# Side-chain swaps in a minibinder against a PIN domain nuclease

A histidine stands beside a patch of leucine and phenylalanine side chains on the target, a PIN domain nuclease from Bacteroidota. This largely helical surface faces a 63-residue minibinder. All structures and binding changes described here come from computational prediction, not measurement.

Target sequence: MGSKILIDTNVAIGYIGNCLSIQSMSKMDNLLDAQYHLSVINKIELLGYPNLEKVEEIKFNLFVNHSIMHQIDNKTIEKTIDIRKKHRIKLPDAILAATCLVNGLDILTLNTKDFKNIKGLKVIQPDSI

Starting binder sequence: QKKLTFRRFLELAARFLRENGGDVSEEEFEEAFKKFLKEILKEYKGSKNAKKYAEMLKKAFKK

Predicted starting complex, target first:
């Protein structure tokens, strides 16, 4: 059983681009050698970028293929609707939050404020792993 | 023991692609790729991740 952490797109981009702090990069190395989770939203954001350079594309593809991937099923849709009724949150972020709640995952993100106050959701920054 | 982190693996894969993704035949690419995988498995012998990452890369380059 690996970690129960879903990685937000901004953290994935920062890690692959070597743009996180030295401490965050080190903690991410340990996490990624074990187990991590993504949503299909994260896959779309990483790989759906226009004019993505070939080297970046292969790195993103490997990152996605190494993950445990979560689809947007009916339970996730219903939870997403509930979250958006209760919070001012962008649709992609609401889907990520819902995915975490229905699957028992914590979210790892650089933008913790977007997920603040969502009941039951643990929000982690890379430095805090 | 030399540990193969996922980050180091991404760097090695990116370098391989940059060096071998240009004007080479499919046969030359495949030969270079097999050699690259052998070198990784040899250099990181005993690392639990080396075989796993090599398999991931084979799948990523599969036609």

Each round makes one or more swaps in the binder and compares the variant with the baseline, the best design up to that point.

## Helix 1 and the nonpolar patch

Taken together, the swaps L10H+L17M are predicted to disfavor binding. In the baseline, binder Leu10 rests against target Lys59 and Leu62, and binder Leu17 against target Ile58. The variant cannot be placed reliably on the target. A polar imidazole may suit the leucine's surroundings poorly, but the two effects cannot be separated.

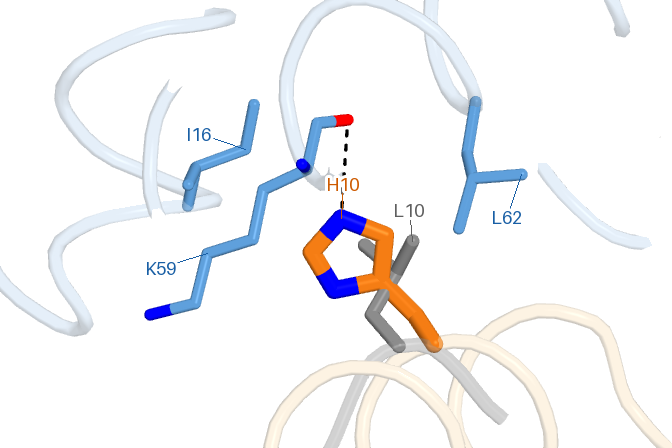
L10H near target Ile16, Lys59 and Leu62, with the old side chain in gray, the new one in orange and target residues in blue. These views use one predicted model apiece and draw its polar contacts as dashes; a bond that most other predictions lack is treated as absent in the text.

F6E, within the binding region, strongly disfavors binding in the model. Binder Phe6 nestles among target Leu32, Leu62, Phe63 and His66, while its backbone hydrogen-bonds to target Asp33. Glutamate yields no dependable bound structure, plausibly because burying a carboxylate among mostly nonpolar groups is costly.

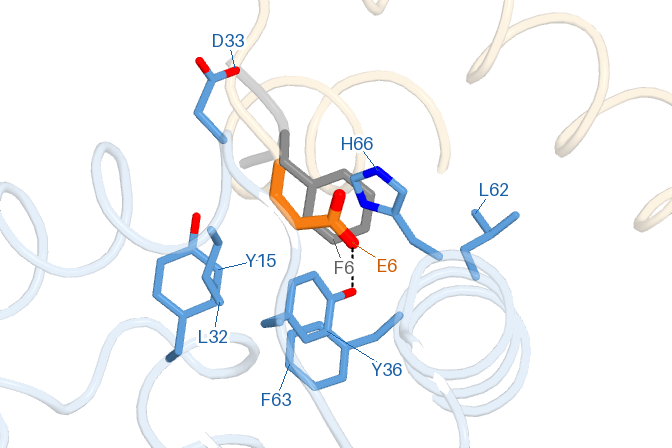
F6E among target Leu32, Asp33, Leu62, Phe63 and His66.

By the model's reckoning, A13L makes little difference to binding. Binder Ala13 only grazes target Leu62, and leucine merely brushes Ile58 as well. The added bulk finds no close fit and is not retained.

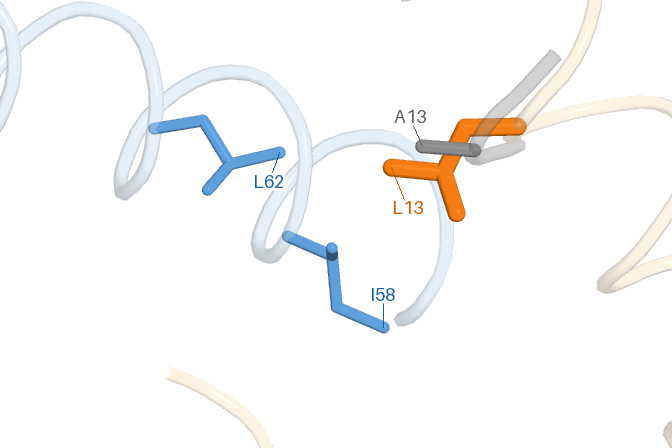
A13L beside target Ile58 and Leu62.

Versus the baseline, F6D is predicted to bind far worse. The aromatic packing of binder Phe6 again gives way to an uncertain binding mode. Aspartate is shorter than glutamate but carries the same charge, and it presumably suits the pocket no better.

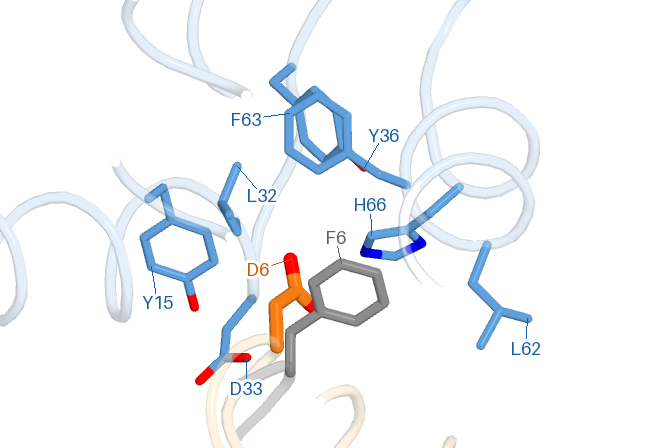
F6D, overlaid on the earlier design's pose, among target Leu32, Asp33, Leu62, Phe63 and His66.

L10G is a predicted loss for binding. Glycine removes the side chain that meets target Lys59 and Leu62, and the model finds no convincing arrangement of the complex. Lost packing and glycine's tendency to loosen helices could both contribute. The starting design remains the baseline.

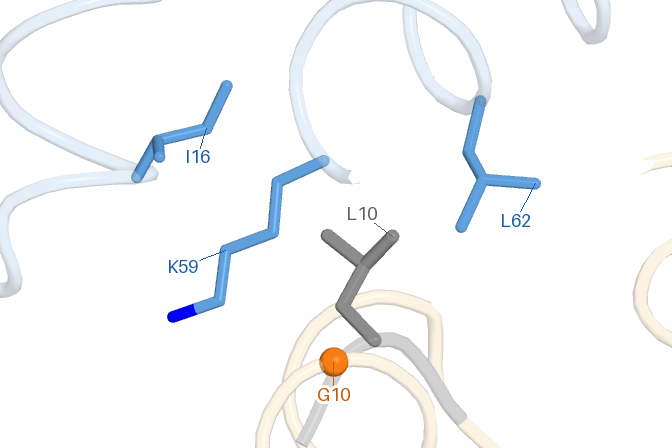
L10G near target Ile16, Lys59 and Leu62.

## The edges of the patch

With A60E applied, predicted binding is greatly enhanced. Binder Ala60, in helix 3, hardly reaches target Ile58 and Leu62. Glutamate lies against Ile58 and Asn61 and hydrogen-bonds to the latter, although binder Phe6 loses contact with target Leu32. A longer side chain with a polar tip appears well matched to this mixed edge, and A60E enters the baseline.

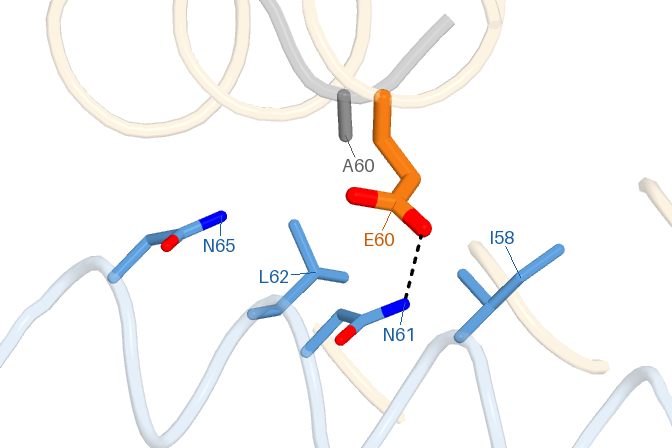
A60E beside target Ile58, Asn61, Leu62 and Asn65.

Taken on its own, A14G appears binding-neutral in the prediction. Alanine and glycine both make only glancing contact with target Val55 and Lys59. Binder Arg18 gains a salt bridge to target Glu56 while binder Leu17 slips off target Val55, with no net benefit, so alanine stays.

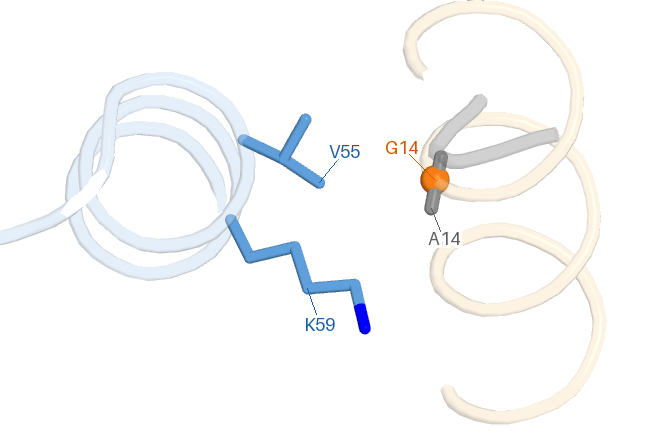
A14G near target Val55 and Lys59.

K52L, in helix 3, has a neutral influence on modelled binding. Binder Lys52 leans on target His66, whereas leucine scarcely meets it. That packing seems dispensable, and the baseline is unchanged.

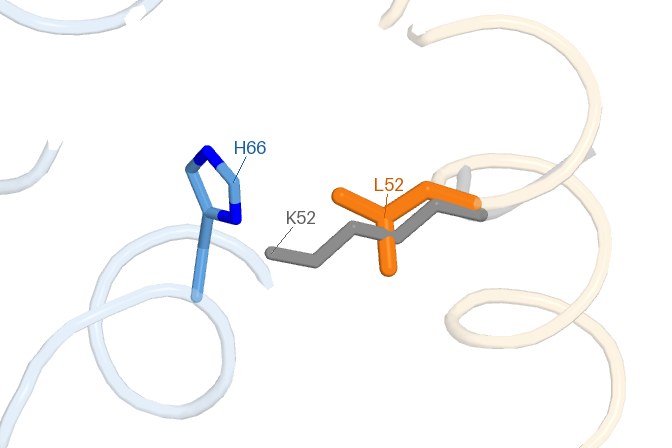
K52L beside target His66.

As modelled, M56Q is a loss for binding. Binder Met56 spans target Leu62, Asn65 and His66. Glutamine stays against His66 and hydrogen-bonds to it but gives up the rest, while binder Phe6 regains target Leu32. The new bond apparently does not repay the loss of methionine's broad contact.

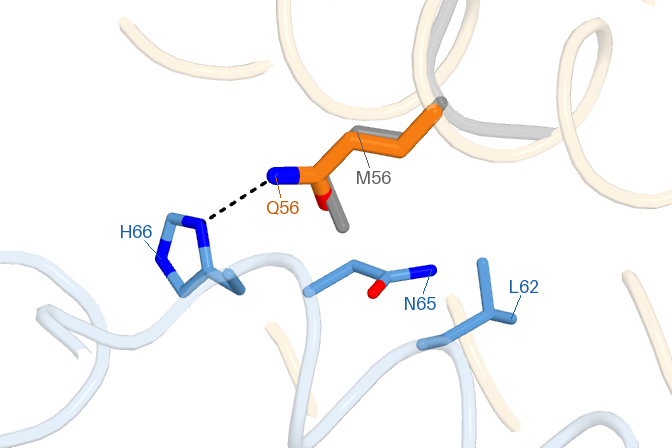
M56Q beside target Leu62, Asn65 and His66.

Versus the baseline, R18S+L57M is expected to bind worse. Binder Arg18 lies on target Val55, whereas serine only skims Val55 and Ile58. Binder Leu57 meets target Leu62, whereas methionine makes no lasting contact. Packing thins at both positions, so either swap could be responsible.

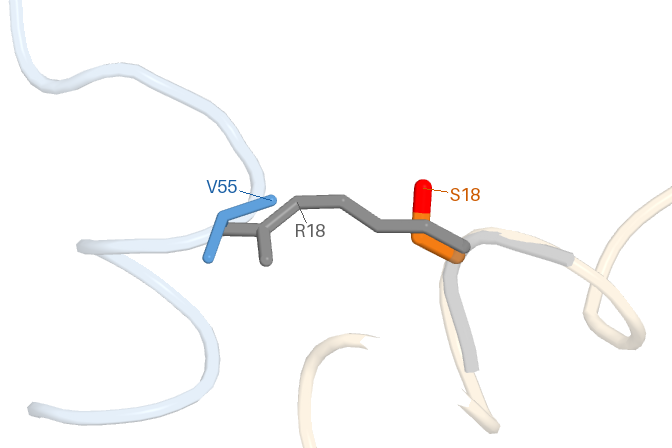
R18S near target Val55, with the old binder overlaid on the new pose.

Y53Q is a large predicted loss for binding. The ring of binder Tyr53 sits against target His66, and glutamine keeps no stable hold on the target. Binder Lys3 newly presses against target Asp33, but this does not appear to make up for the missing ring.

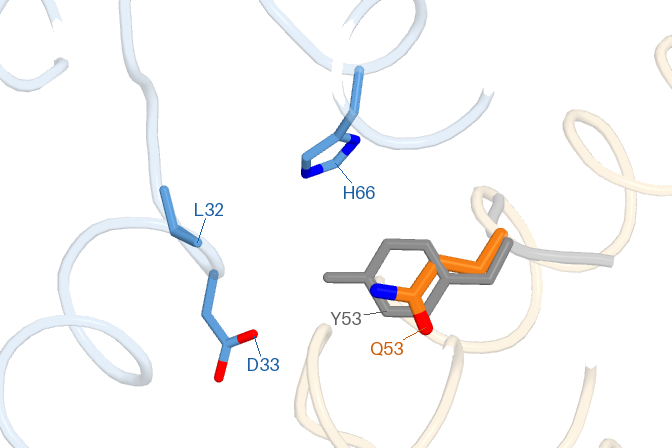
Y53Q near target Leu32, Asp33 and His66.

With A14E applied, binding is predicted to improve. Where alanine was barely in reach, glutamate packs against target Val55 and Lys59 and forms a salt bridge with the lysine, despite the like charge of target Glu56 nearby. Binder Arg18 also pairs with target Glu53 and Glu56, and binder Phe6 recovers target Leu32, while binder Glu60 leaves target Ile58. Since glycine is neutral here, the gain likely reflects added reach and charge complementarity. A14E joins A60E in the baseline.

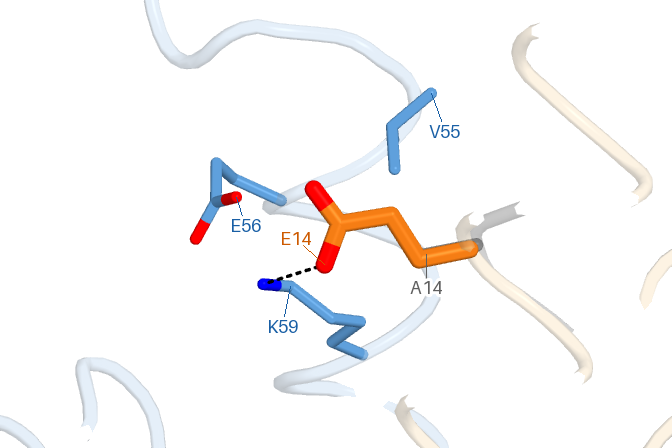
A14E beside target Val55, Glu56 and Lys59.

## Around the target histidine

Taken on its own, Y53I is predicted to disfavor binding strongly. In this baseline, binder Tyr53 both packs against target His66 and hydrogen-bonds to it, and isoleucine does neither. The hydrogen bonds from binder Lys52 to target His66 and from binder Glu60 to target Asn65 also vanish, as does the salt bridge between binder Arg18 and target Glu56. Hydrophobicity alone seems insufficient here.

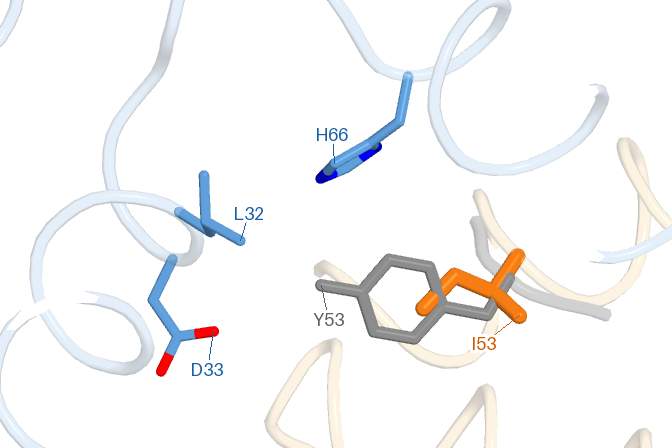
Y53I near target Leu32, Asp33 and His66.

F6W, at the nonpolar pocket, sharply disfavors modelled binding. Tryptophan touches the same target residues as phenylalanine and adds a backbone hydrogen bond to target Asp33. However, binder Lys52 and Tyr53 lose their hydrogen bonds to target His66, and binder Phe61 leaves target Ile58. The larger ring may fit only by displacing helix 3.

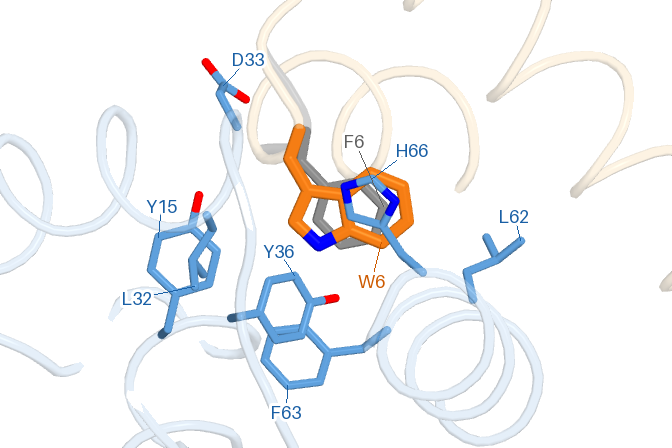
F6W among target Leu32, Asp33, Leu62, Phe63 and His66.

In the model's view, Y53F leaves binding about where it was. Phenylalanine preserves the packing against target His66 but lacks the hydroxyl for a hydrogen bond. Set beside the glutamine and isoleucine results, this suggests that the aromatic ring is what matters. The baseline keeps tyrosine.

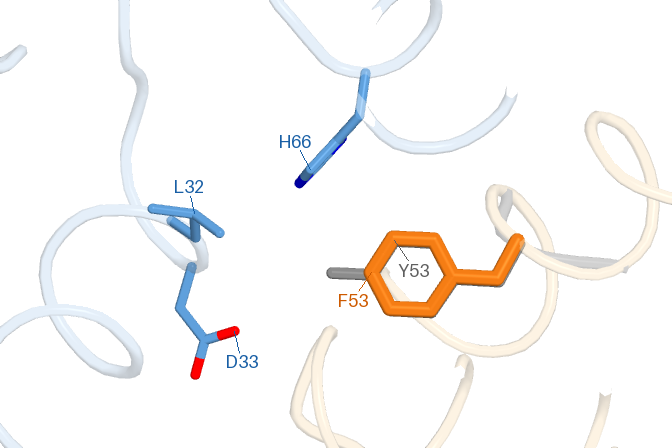
Y53F near target Leu32, Asp33 and His66.

Versus the baseline, K3N+Y53S is predicted to bind far worse. Asparagine drops the salt bridge from binder Lys3 to target Asp33, serine loses hold of target His66, and binder Arg18 parts from target Glu56. Removal of the ring could suffice, given the earlier rounds, but neither swap is isolated.

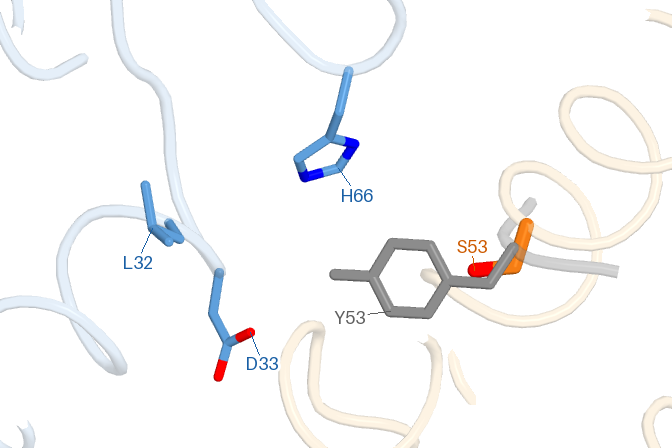
Y53S near target Leu32, Asp33 and His66.

M56V is a computed loss for binding. Valine still meets target Leu62 and Asn65 but falls short of His66. Binder Lys52 and Tyr53 lose their hydrogen bonds to that histidine, and binder Arg18 its salt bridge to target Glu56. As with glutamine, covering only part of methionine's footprint seems inadequate.

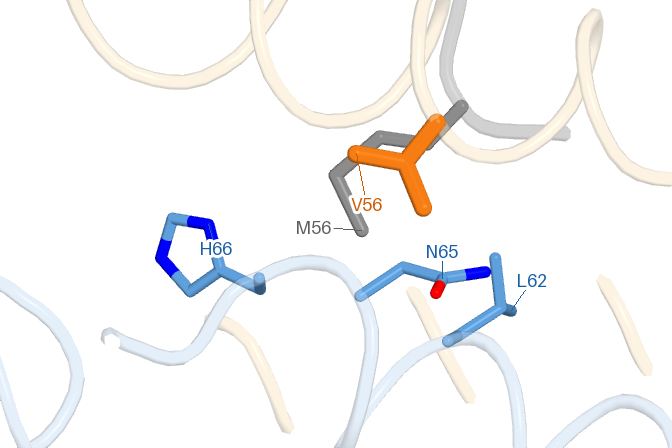
M56V beside target Leu62, Asn65 and His66.

## The flanks of helix 1

With R7E applied, predicted binding is greatly reduced. Binder Arg7 packs against target Tyr15, Met25 and Asp29, with a backbone hydrogen bond involving Tyr15 and a salt bridge to Asp29. Glutamate keeps the Tyr15 and Met25 contacts but loses Asp29, which probably repels it. Binder Lys52 and Tyr53 also lose their hydrogen bonds to target His66, and binder Met56 leaves target Asn65.

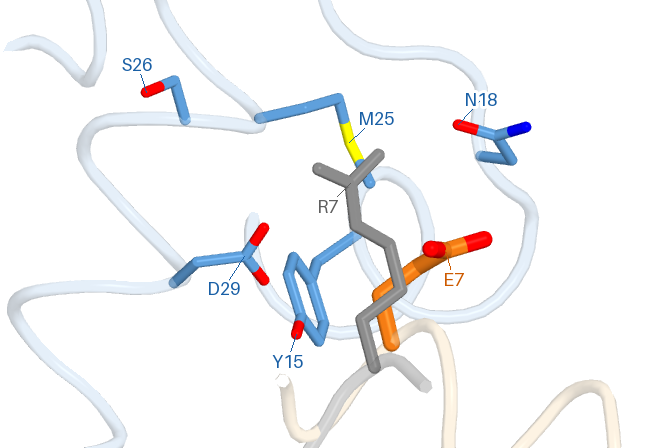
R7E near target Tyr15, Met25 and Asp29.

Taken together, R7K+L17Q is predicted to favor binding. Lysine keeps the packing and salt bridge with target Asp29 while releasing Tyr15 and Met25. Glutamine retains the leucine's contacts with target Val55 and Ile58 and extends to Lys54. Elsewhere, binder Thr5 settles against target Asp33 and binder Glu60 against target Ile58 and Leu62. The salt bridges from binder Lys3 to target Asp33 and from binder Arg18 to target Glu56 disappear, but so does the like-charge approach of binder Glu14 to Glu56. Neither swap can be credited alone, and both are carried forward.

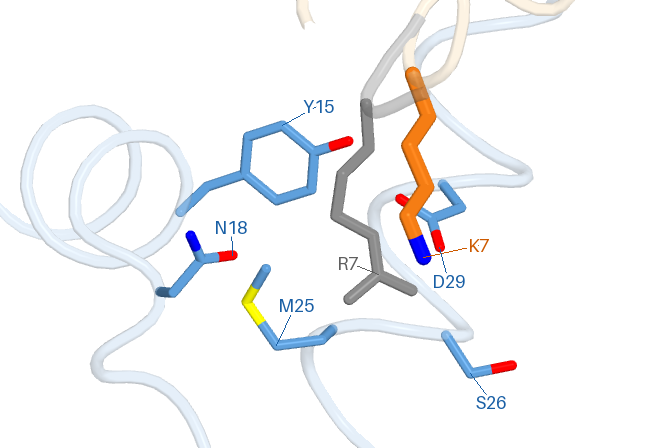
R7K near target Tyr15, Met25 and Asp29.

## The interface as a whole

The best design carries R7K+A14E+L17Q+A60E. Its interface is modelled with confidence, and it is predicted to bind far better than the starting design.

Final binder sequence: QKKLTFKRFLELAERFQRENGGDVSEEEFEEAFKKFLKEILKEYKGSKNAKKYAEMLKKEFKK

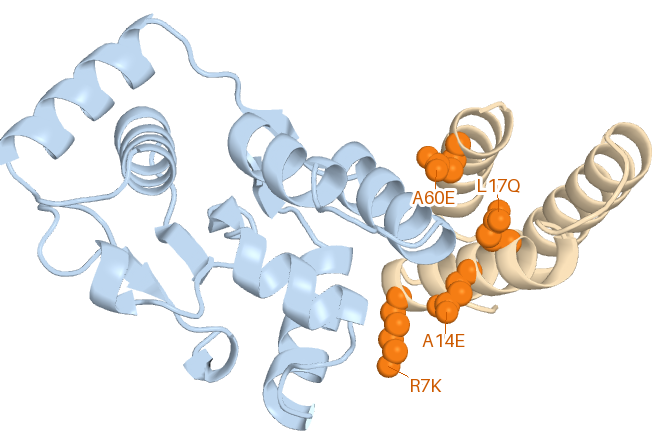
The final complex, with the target in pale blue, the binder in pale orange and side chains that differ from the start as orange spheres.

The predictions favor a closely fitted nonpolar center. Phenylalanine at binder position 6 fills the pocket formed by target Leu32, Leu62, Phe63 and His66, and leucine at position 10 covers target Lys59 and Leu62. Around target His66, they favor tyrosine or phenylalanine at binder position 53 and a long, flexible methionine at 56.

At the rim, they favor long polar side chains matched to their neighbors: glutamate at binder position 60 for target Asn61, glutamate at 14 for target Lys59, and a positive charge at 7 for target Asp29. Glutamine at 17 is supported only in combination with lysine at 7, and the swaps tried at 13 and 52 change little. The models argue against acids or tryptophan at binder position 6, an acid at 7, glycine at 10, loss of the ring at 53, and glutamine or valine at 56.